# Fitting a nanobody to glycerol-3-phosphate acyltransferase

A phenylalanine flanked by charged residues stands out on this largely helical site of glycerol-3-phosphate acyltransferase from Gammaproteobacteria. The binder is a 123-residue nanobody. Every structure here is computed, and each verdict rests on a prediction, with no affinity measured.

Target sequence: MQTDRFIAHVYEDCPQLAPDVVHQCTLIALDSLCEQLPKDQTARMAEQLPDEISDAIRAGGERSDTSYVPISLDDFYGKVEFRTELPSRDTRQLVASVIRTLDKALSDGEAEAVALDLPSELDRLLH

Starting nanobody: QVQLVESGGGLAKPGGSLRLSCVATGTLFGIQFMGWYRQAPGKDRELVAEISRSGSTYYADSVKGRFTISRDDAKNAVYLQMSDLKSEDTAVYYCNILEIPEGGGTYRFRQYWGQGTRVTVSS

Structure prediction before any mutation:
Amino acid sequence: MQTDRFIAHVYEDCPQLAPDVVHQCTLIALDSLCEQLPKDQTARMAEQLPDEISDAIRAGGERSDTSYVPISLDDFYGKVEFRTELPSRDTRQLVASVIRTLDKALSDGEAEAVALDLPSELDRLLH
Amino acid sequence: QVQLVESGGGLAKPGGSLRLSCVATGTLFGIQFMGWYRQAPGKDRELVAEISRSGSTYYADSVKGRFTISRDDAKNAVYLQMSDLKSEDTAVYYCNILEIPEGGGTYRFRQYWGQGTRVTVSS
């Protein structure tokens, strides 16, 4: 899946947001999500995805703490809301769309591996 | 080419204070998120504080009320004022800057790290 198609899928779910806002916030959401995943997993994800998407994924993976207790769903949404500076509802809608779009873009094996490491409410979007 | 130069680390006693500085050389594009991370011996690197383009701040629970992050966009600088230092604050502190594209153009999502500045808190 190419970058433009990835962003188009997210925009279809968030049409109230301007396209350039969707593009920027998709990258922020990917970076923030990958902070919550093991670094070696984010490297495998990045290999399956176009360069601009993979840049955000690798950046987040570099900050990953694999020995730490997983972030709560509310704390994760709060972090993404802080970084995107979007309203809470728009943030949640965008995050959900980014995760669904990842499911479409990743191989089934990689999507399943990602689901095992996500906070429980988020992993349901990968199925 | 952007480089981050950190300073202000050193030895402190419990209850003491230090001020960390980080200055980016070169030109930054897009929107910048700036932050401080730390890595204690034998531990993974952890977030200490972040500051957004708009000046909004986020702190790890372990440092809330003791540390203050600030930025000076004219100098491409980010600061960490550390007060009421504890032995648990002993770590190498790293400056981090995210350069986030505003849409279109030729530049991409980039992450920069400083070399680290050591902070030691001991009685």
């Amino acid at each position: 899946m190419q970058t433009d198609r990835f962003i188009a899928h997210v925009y279809e779910d968030c049409p109230q947001l301007a396209p350039d806002v969707v593009h920027q916030c998709t990258l922020i959401a990917l970076d923030s999500l990958c902070e919550q995943l093991p670094k070696d997993q984010t490297a495998r994800m990045a290999e399956q995805l176009p360069d601009e998407i993979s840049d955000a994924i690798r950046a987040g993976g570099e900050r990953s703490d694999t020995s730490y207790v997983p972030i709560s769903l509310d704390d994760f949404y709060g972090k993404v809301e802080f970084r995107t500076e979007l309203p809470s509802r728009d943030t949640r809608q965008l995050v959900a769309s980014v995760i669904r779009t990842l499911d479409k873009a990743l191989s089934d094996g990689e999507a399943e591996a990602v689901a095992l490491d996500l906070p429980s409410e988020l992993d349901r979007l990968l199925h | 080419q952007v480089q981050l130069v950190e300073s202000g680390g050193g030895l402190a006693k419990p209850g003491g204070s230090l001020r960390l500085s980080c200055v980016a050389t070169g030109t930054l594009f897009g929107i910048q998120f700036m932050g401080w991370y730390r890595q204690a011996p034998g531990k993974d690197r952890e977030l200490v504080a972040e500051i957004s383009r708009s000046g909004s701040t986020y702190y790890a629970d372990s440092v809330k009320g003791r540390f203050t992050i600030s930025r000076d966009d004219a100098k491409n600088a980010v600061y960490l004022q550390m007060s009421d230092l504890k032995s648990e604050d002993t770590a190498v502190y790293y400056c981090n800057i995210l350069e986030i594209p505003e849409g279109g153009g030729t530049y991409r999502f980039r992450q920069y790290w400083g070399q680290g500045t050591r902070v030691t808190v001991s009685s």

Numbering is sequential along each chain, without an antibody scheme. Residues belong to the binder unless marked as the target's. Each mutant is compared with the parent sequence, the best design up to that point.

## S56G and Q111K

Q: How does the starting design respond to S56G with Q111K?

A: It ranks far lower, with no reliable docking. In CDR2, Ser56 originally rests against target Phe82. In CDR3, Gln111 hydrogen-bonds to target Glu62, Arg63 and the Ala59 backbone. Glycine removes a side chain and lysine may repel the arginine, so either could be responsible.

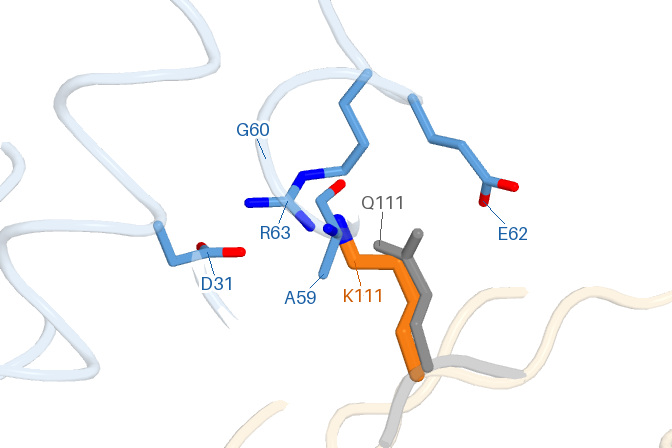
Q111K on the parent's pose near target Ala59, Glu62 and Arg63, with the old side chain gray, the new orange and the target blue. The close-ups each come from a single predicted structure, whose polar contacts are dashed; the text follows the consensus of the predictions, so the two can differ.

## E50L, S52N, E102Q and R108K

Q: What follows from E50L, S52N, E102Q and R108K together?

A: Predicted binding is greatly reduced. Leu50 and Asn52 still meet target Phe82, but lose, respectively, a salt bridge to target Arg83 and a hydrogen bond to target Glu85. Lys108 drops arginine's links to target Asp51 and Asp55, while position 102 stays peripheral. The lost polar pairings probably add up.

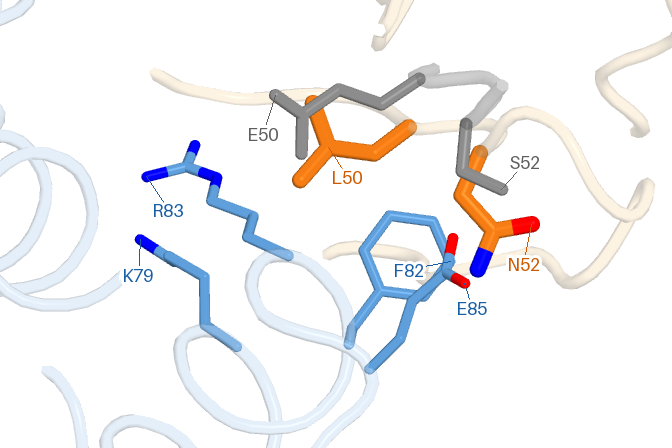
S52N and E50L beside target Phe82, Arg83 and Glu85.

## F33E and T57N

Q: Where does the mutant with F33E and T57N rank?

A: Far lower. Phe33 in CDR1 lies against target Phe82 and Arg83, whereas glutamate forms salt bridges with target Lys79 and Arg83. The pose shifts and framework Tyr37 leaves target Arg63. Position 57 only grazes the target either way, suggesting that charge pairs substitute poorly for the ring.

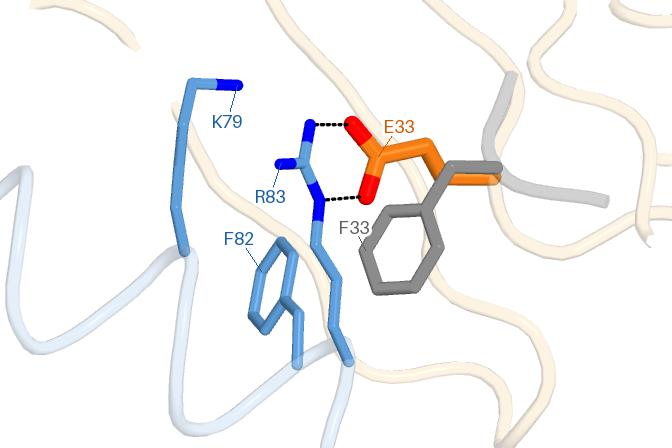
F33E near target Lys79, Phe82 and Arg83, with the old binder laid onto the new pose.

## R108D and Q111N

Q: What do R108D and Q111N do in CDR3?

A: The modelled interaction gets much weaker. Asn111 keeps glutamine's hydrogen-bond partners, but Asp108 turns the salt bridge with target Asp55 into a meeting of negative charges. That repulsion is the likelier cause.

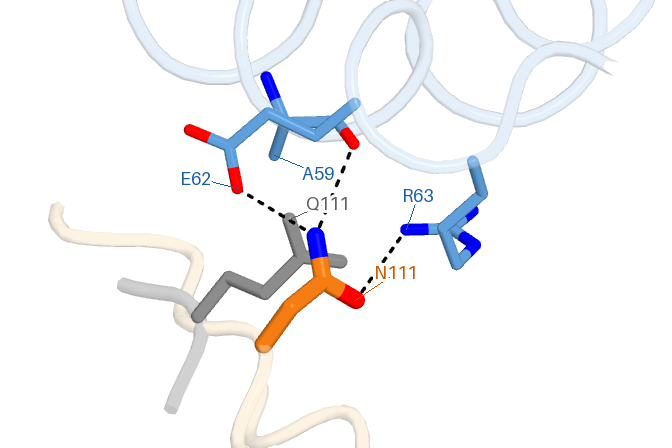
Q111N among target Ala59, Glu62 and Arg63.

## Y58H and N96R

Q: How does the pairing of Y58H and N96R fare?

A: It ranks far below the parent sequence and has no dependable pose. Tyr58 normally leans on target Phe82, and histidine is smaller and more polar. Asn96 just reaches target Arg63, so an arginine there may bring positive charges together.

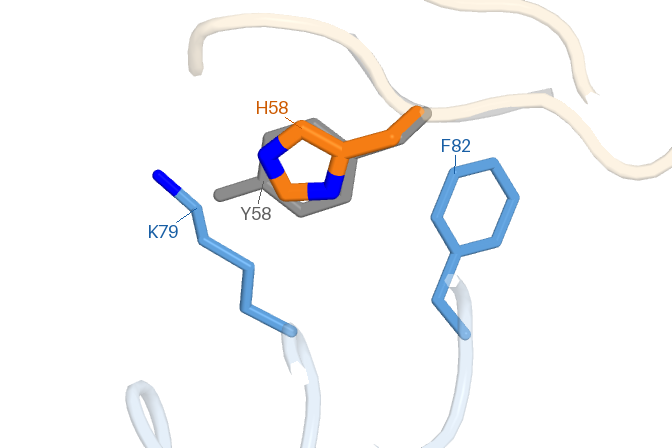
Y58H on the parent's pose, near target Lys79 and Phe82.

## S54K, S56M, Y58L and R108K

Q: What is the effect of S54K, S56M, Y58L and R108K?

A: Predicted binding is reduced. Met56 and Leu58 maintain contact with target Phe82. Lys54 touches target Glu85 without serine's hydrogen bond, and Lys108 fails to keep the salt bridge to target Asp55. Evidently, opposite charges do not guarantee a pairing.

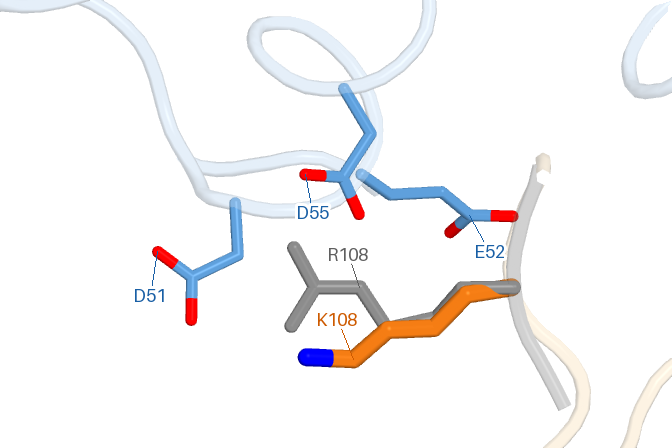
R108K near target Asp51, Glu52 and Asp55.

## Y58F and Q111N

Q: What happens when Y58F accompanies Q111N?

A: The mutant ranks higher and becomes the parent sequence. Phe58, lacking tyrosine's hydroxyl, lies against target Lys79 as well as Phe82. The shorter Asn111 retains the hydrogen bonds to target Ala59, Glu62 and Arg63 and nestles against the latter two. Closer fit may outweigh losses such as Ser52's bond to target Glu85, though neither replacement is tested alone.

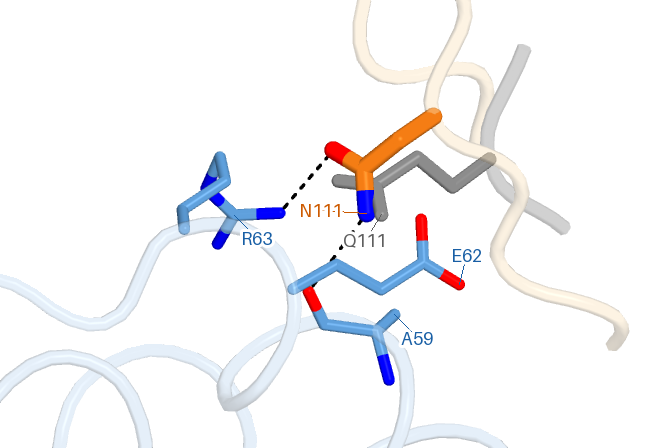
Q111N beside target Ala59, Glu62 and Arg63.

## Y107K and N111A

Q: How do Y107K and N111A compare with the parent sequence?

A: They rank far lower, and no convincing complex emerges. Tyr107 covers target His23 and Leu27, a patch that may suit a charged lysine poorly. Alanine also removes the amide with which Asn111 makes its hydrogen bonds.

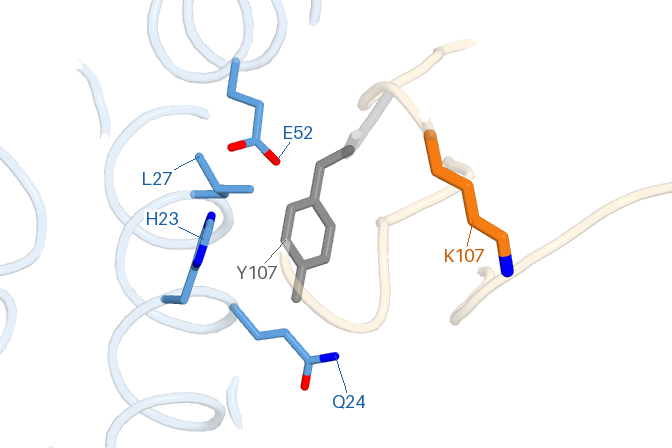
Y107K near target His23, Gln24, Leu27 and Glu52.

## I100Y and N111I

Q: What comes of combining I100Y with N111I?

A: Predicted binding drops sharply, leaving the pose uncertain. Ile100 only brushes target Gln24 and Ile28, and tyrosine may be too bulky there. Isoleucine at 111 has no polar group to offer target Glu62 or Arg63.

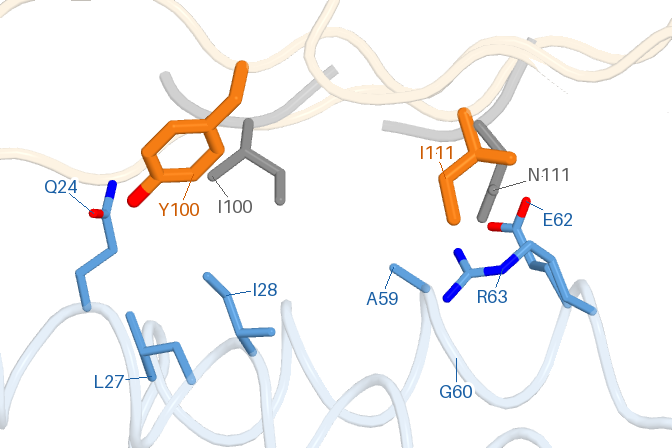
N111I and I100Y on the parent's pose, near target Gln24, Ile28, Glu62 and Arg63.

## F58Y and R108T

Q: How does the design respond to F58Y and R108T?

A: The modelled interaction becomes much weaker. The restored Tyr58 meets target Lys79 and Phe82 just as phenylalanine does. Short, neutral Thr108 loses the salt bridge to target Asp55, the more visible explanation, although the returning hydroxyl may contribute.

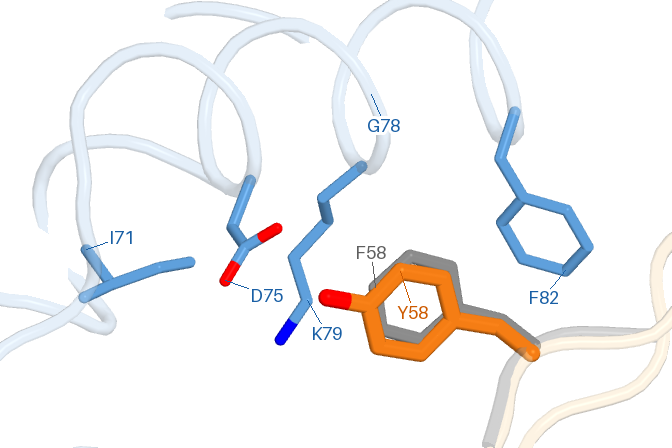
F58Y near target Gly78, Lys79 and Phe82.

## P101L and R110E

Q: What do P101L and R110E do in CDR3?

A: Predicted binding is improved, and both replacements are carried forward. Pro101 only skims target Gln24, and Leu101, Arg110 and Glu110 have no consistent target partner. The contacts do not explain the gain; loop shape or overall charge might.

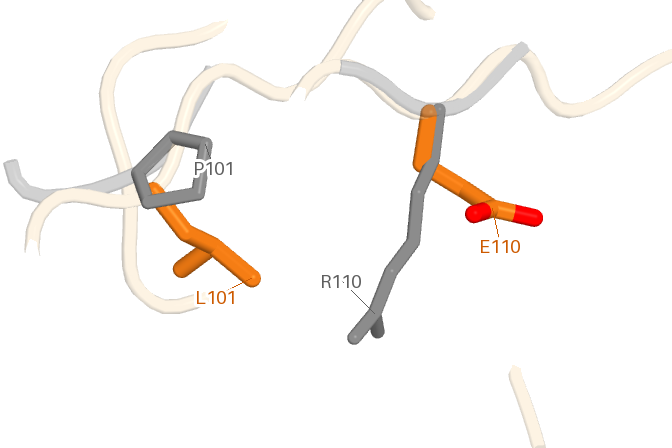
P101L and R110E, with no target residue close enough to draw.

## S56A and N111D

Q: Where do S56A and N111D leave the design?

A: Far lower in rank, without a reliable pose. Alanine removes the Ser56 hydroxyl beside target Phe82. Aspartate resembles Asn111 in shape, but its side chain cannot donate hydrogen bonds and would bring negative charge toward target Glu62, a plausible source of trouble.

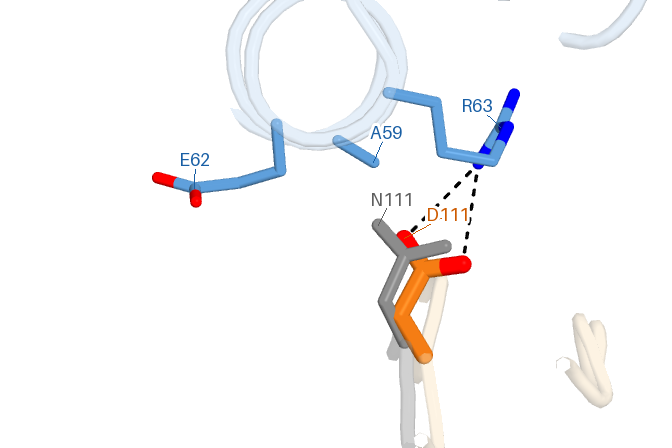
N111D near target Ala59, Glu62 and Arg63.

## F29K, I31N, Q32D and Y107I

Q: What is the effect of F29K, I31N, Q32D and Y107I?

A: The modelled interaction gets stronger, making this mutant the parent sequence. Ile107 preserves tyrosine's contacts with target His23, Gln24 and Leu27 and its backbone hydrogen bond to target Glu52, so a ring is unnecessary. The CDR1 replacements make no lasting target contact, and Ile31's faint touch on target Gln24 disappears. The contacts leave the source of the gain unclear.

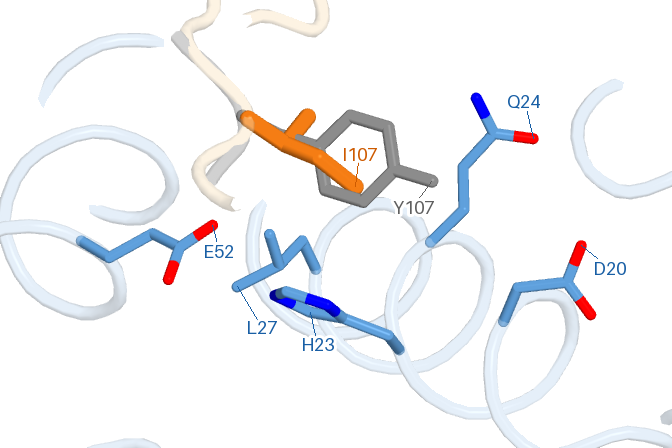
Y107I beside target His23, Gln24, Leu27 and Glu52.

## E50D, S54G, S56Q and N96F

Q: How does a mutant carrying E50D, S54G, S56Q and N96F fare?

A: It ranks far lower. Asp50 keeps the salt bridge to target Arg83, both it and Gln56 still meet target Phe82, and Phe96 settles against target Arg63. The clear loss is Ser54's hydrogen bond to target Glu85, though that alone may not explain so large a drop.

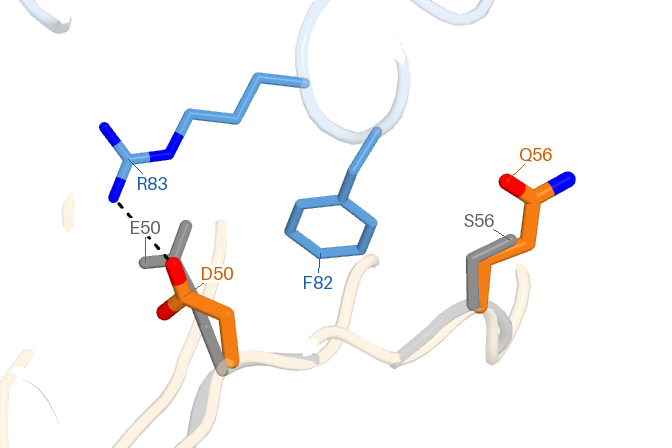
E50D and S56Q beside target Phe82 and Arg83.

## R108K and N111I

Q: What follows from R108K with N111I?

A: Predicted binding is reduced. In this parent, Arg108 only grazes target Asp55, as does lysine. Ile111 fits against target Ala59, Glu62 and Arg63 but gives up asparagine's hydrogen bonds, suggesting that filling this pocket is not enough.

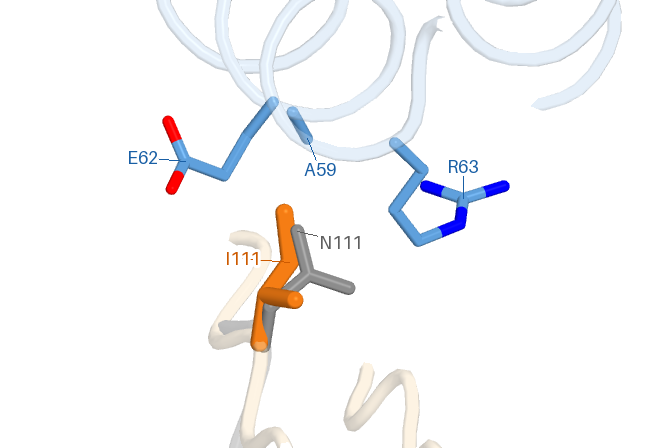
N111I among target Ala59, Glu62 and Arg63.

## S52W and I107Q

Q: What happens with S52W and I107Q?

A: The modelled interaction weakens greatly, and docking becomes unreliable. Ser52 sits against target Phe82, where tryptophan may not fit. Glutamine at 107 puts a polar group where isoleucine covers target Leu27. Their effects cannot be separated.

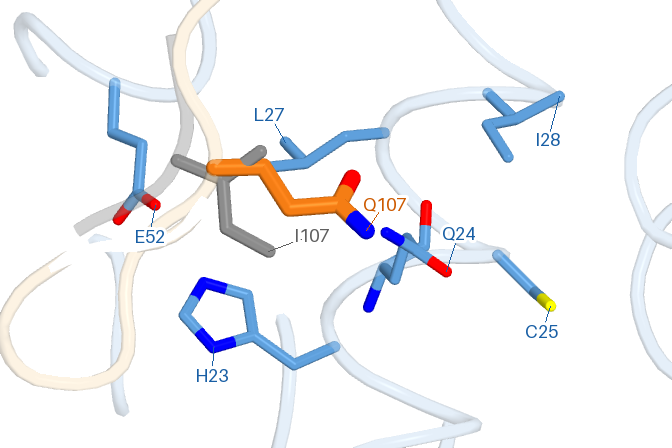
I107Q on the parent's pose, near target His23, Gln24, Leu27 and Glu52.

## F33Y and F109A

Q: How does the pair F33Y and F109A rank?

A: Far lower, with no trustworthy pose. Phe109 spans target Leu27, Ile28, Asp31, Ala56 and Ala59, and alanine would leave much of that surface uncovered. This looks costlier than adding a hydroxyl to Phe33 beside target Phe82 and Arg83, but neither is tested alone.

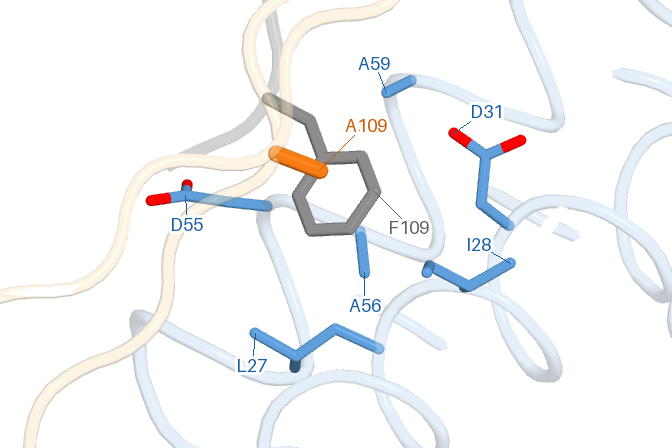
F109A near target Leu27, Ile28, Asp31, Ala56 and Ala59.

## The resulting design

The best design carries F29K, I31N, Q32D, Y58F, P101L, Y107I, R110E and Q111N. It ranks far higher than the start, and its interface is confidently predicted.

Final nanobody: QVQLVESGGGLAKPGGSLRLSCVATGTLKGNDFMGWYRQAPGKDRELVAEISRSGSTFYADSVKGRFTISRDDAKNAVYLQMSDLKSEDTAVYYCNILEILEGGGTIRFENYWGQGTRVTVSS

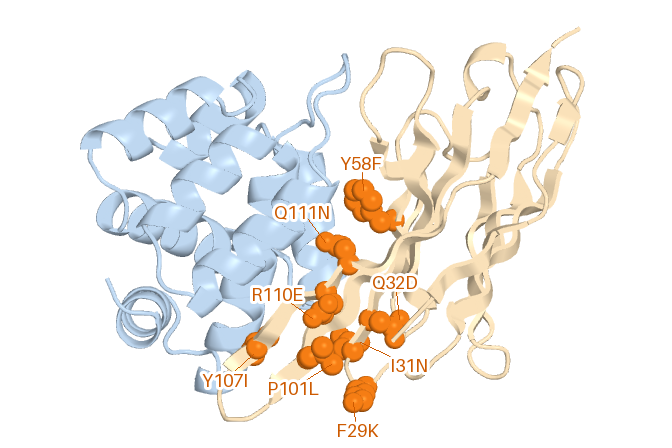
The whole final complex, with the target pale blue, the binder pale orange and side chains that differ from the start as orange spheres.

## What this target wants

Since replacements always come in groups, preferences at single positions are inferences. Around target Phe82, the predictions favor phenylalanines at binder positions 33 and 58 and small serines at 52 and 56. Glu50 supplies a salt bridge to target Arg83, and Ser54 a hydrogen bond to target Glu85.

Over target Leu27 and Ile28, they favor nonpolar cover from Ile100, Phe109 and isoleucine or tyrosine at 107. Near target Glu62 and Arg63, they favor a neutral amide at 111, asparagine in the best design, with framework Tyr37 and Trp113 against the target's arginine. Arg108 is worth keeping near target Asp55: although its salt bridge fades in later designs, every mutant replacing it ranks lower.

The predictions argue against charged or nonpolar side chains at 111, an acid at 108, lysine or glutamine at 107, bulk at 52, and losing the rings at 33 or 109.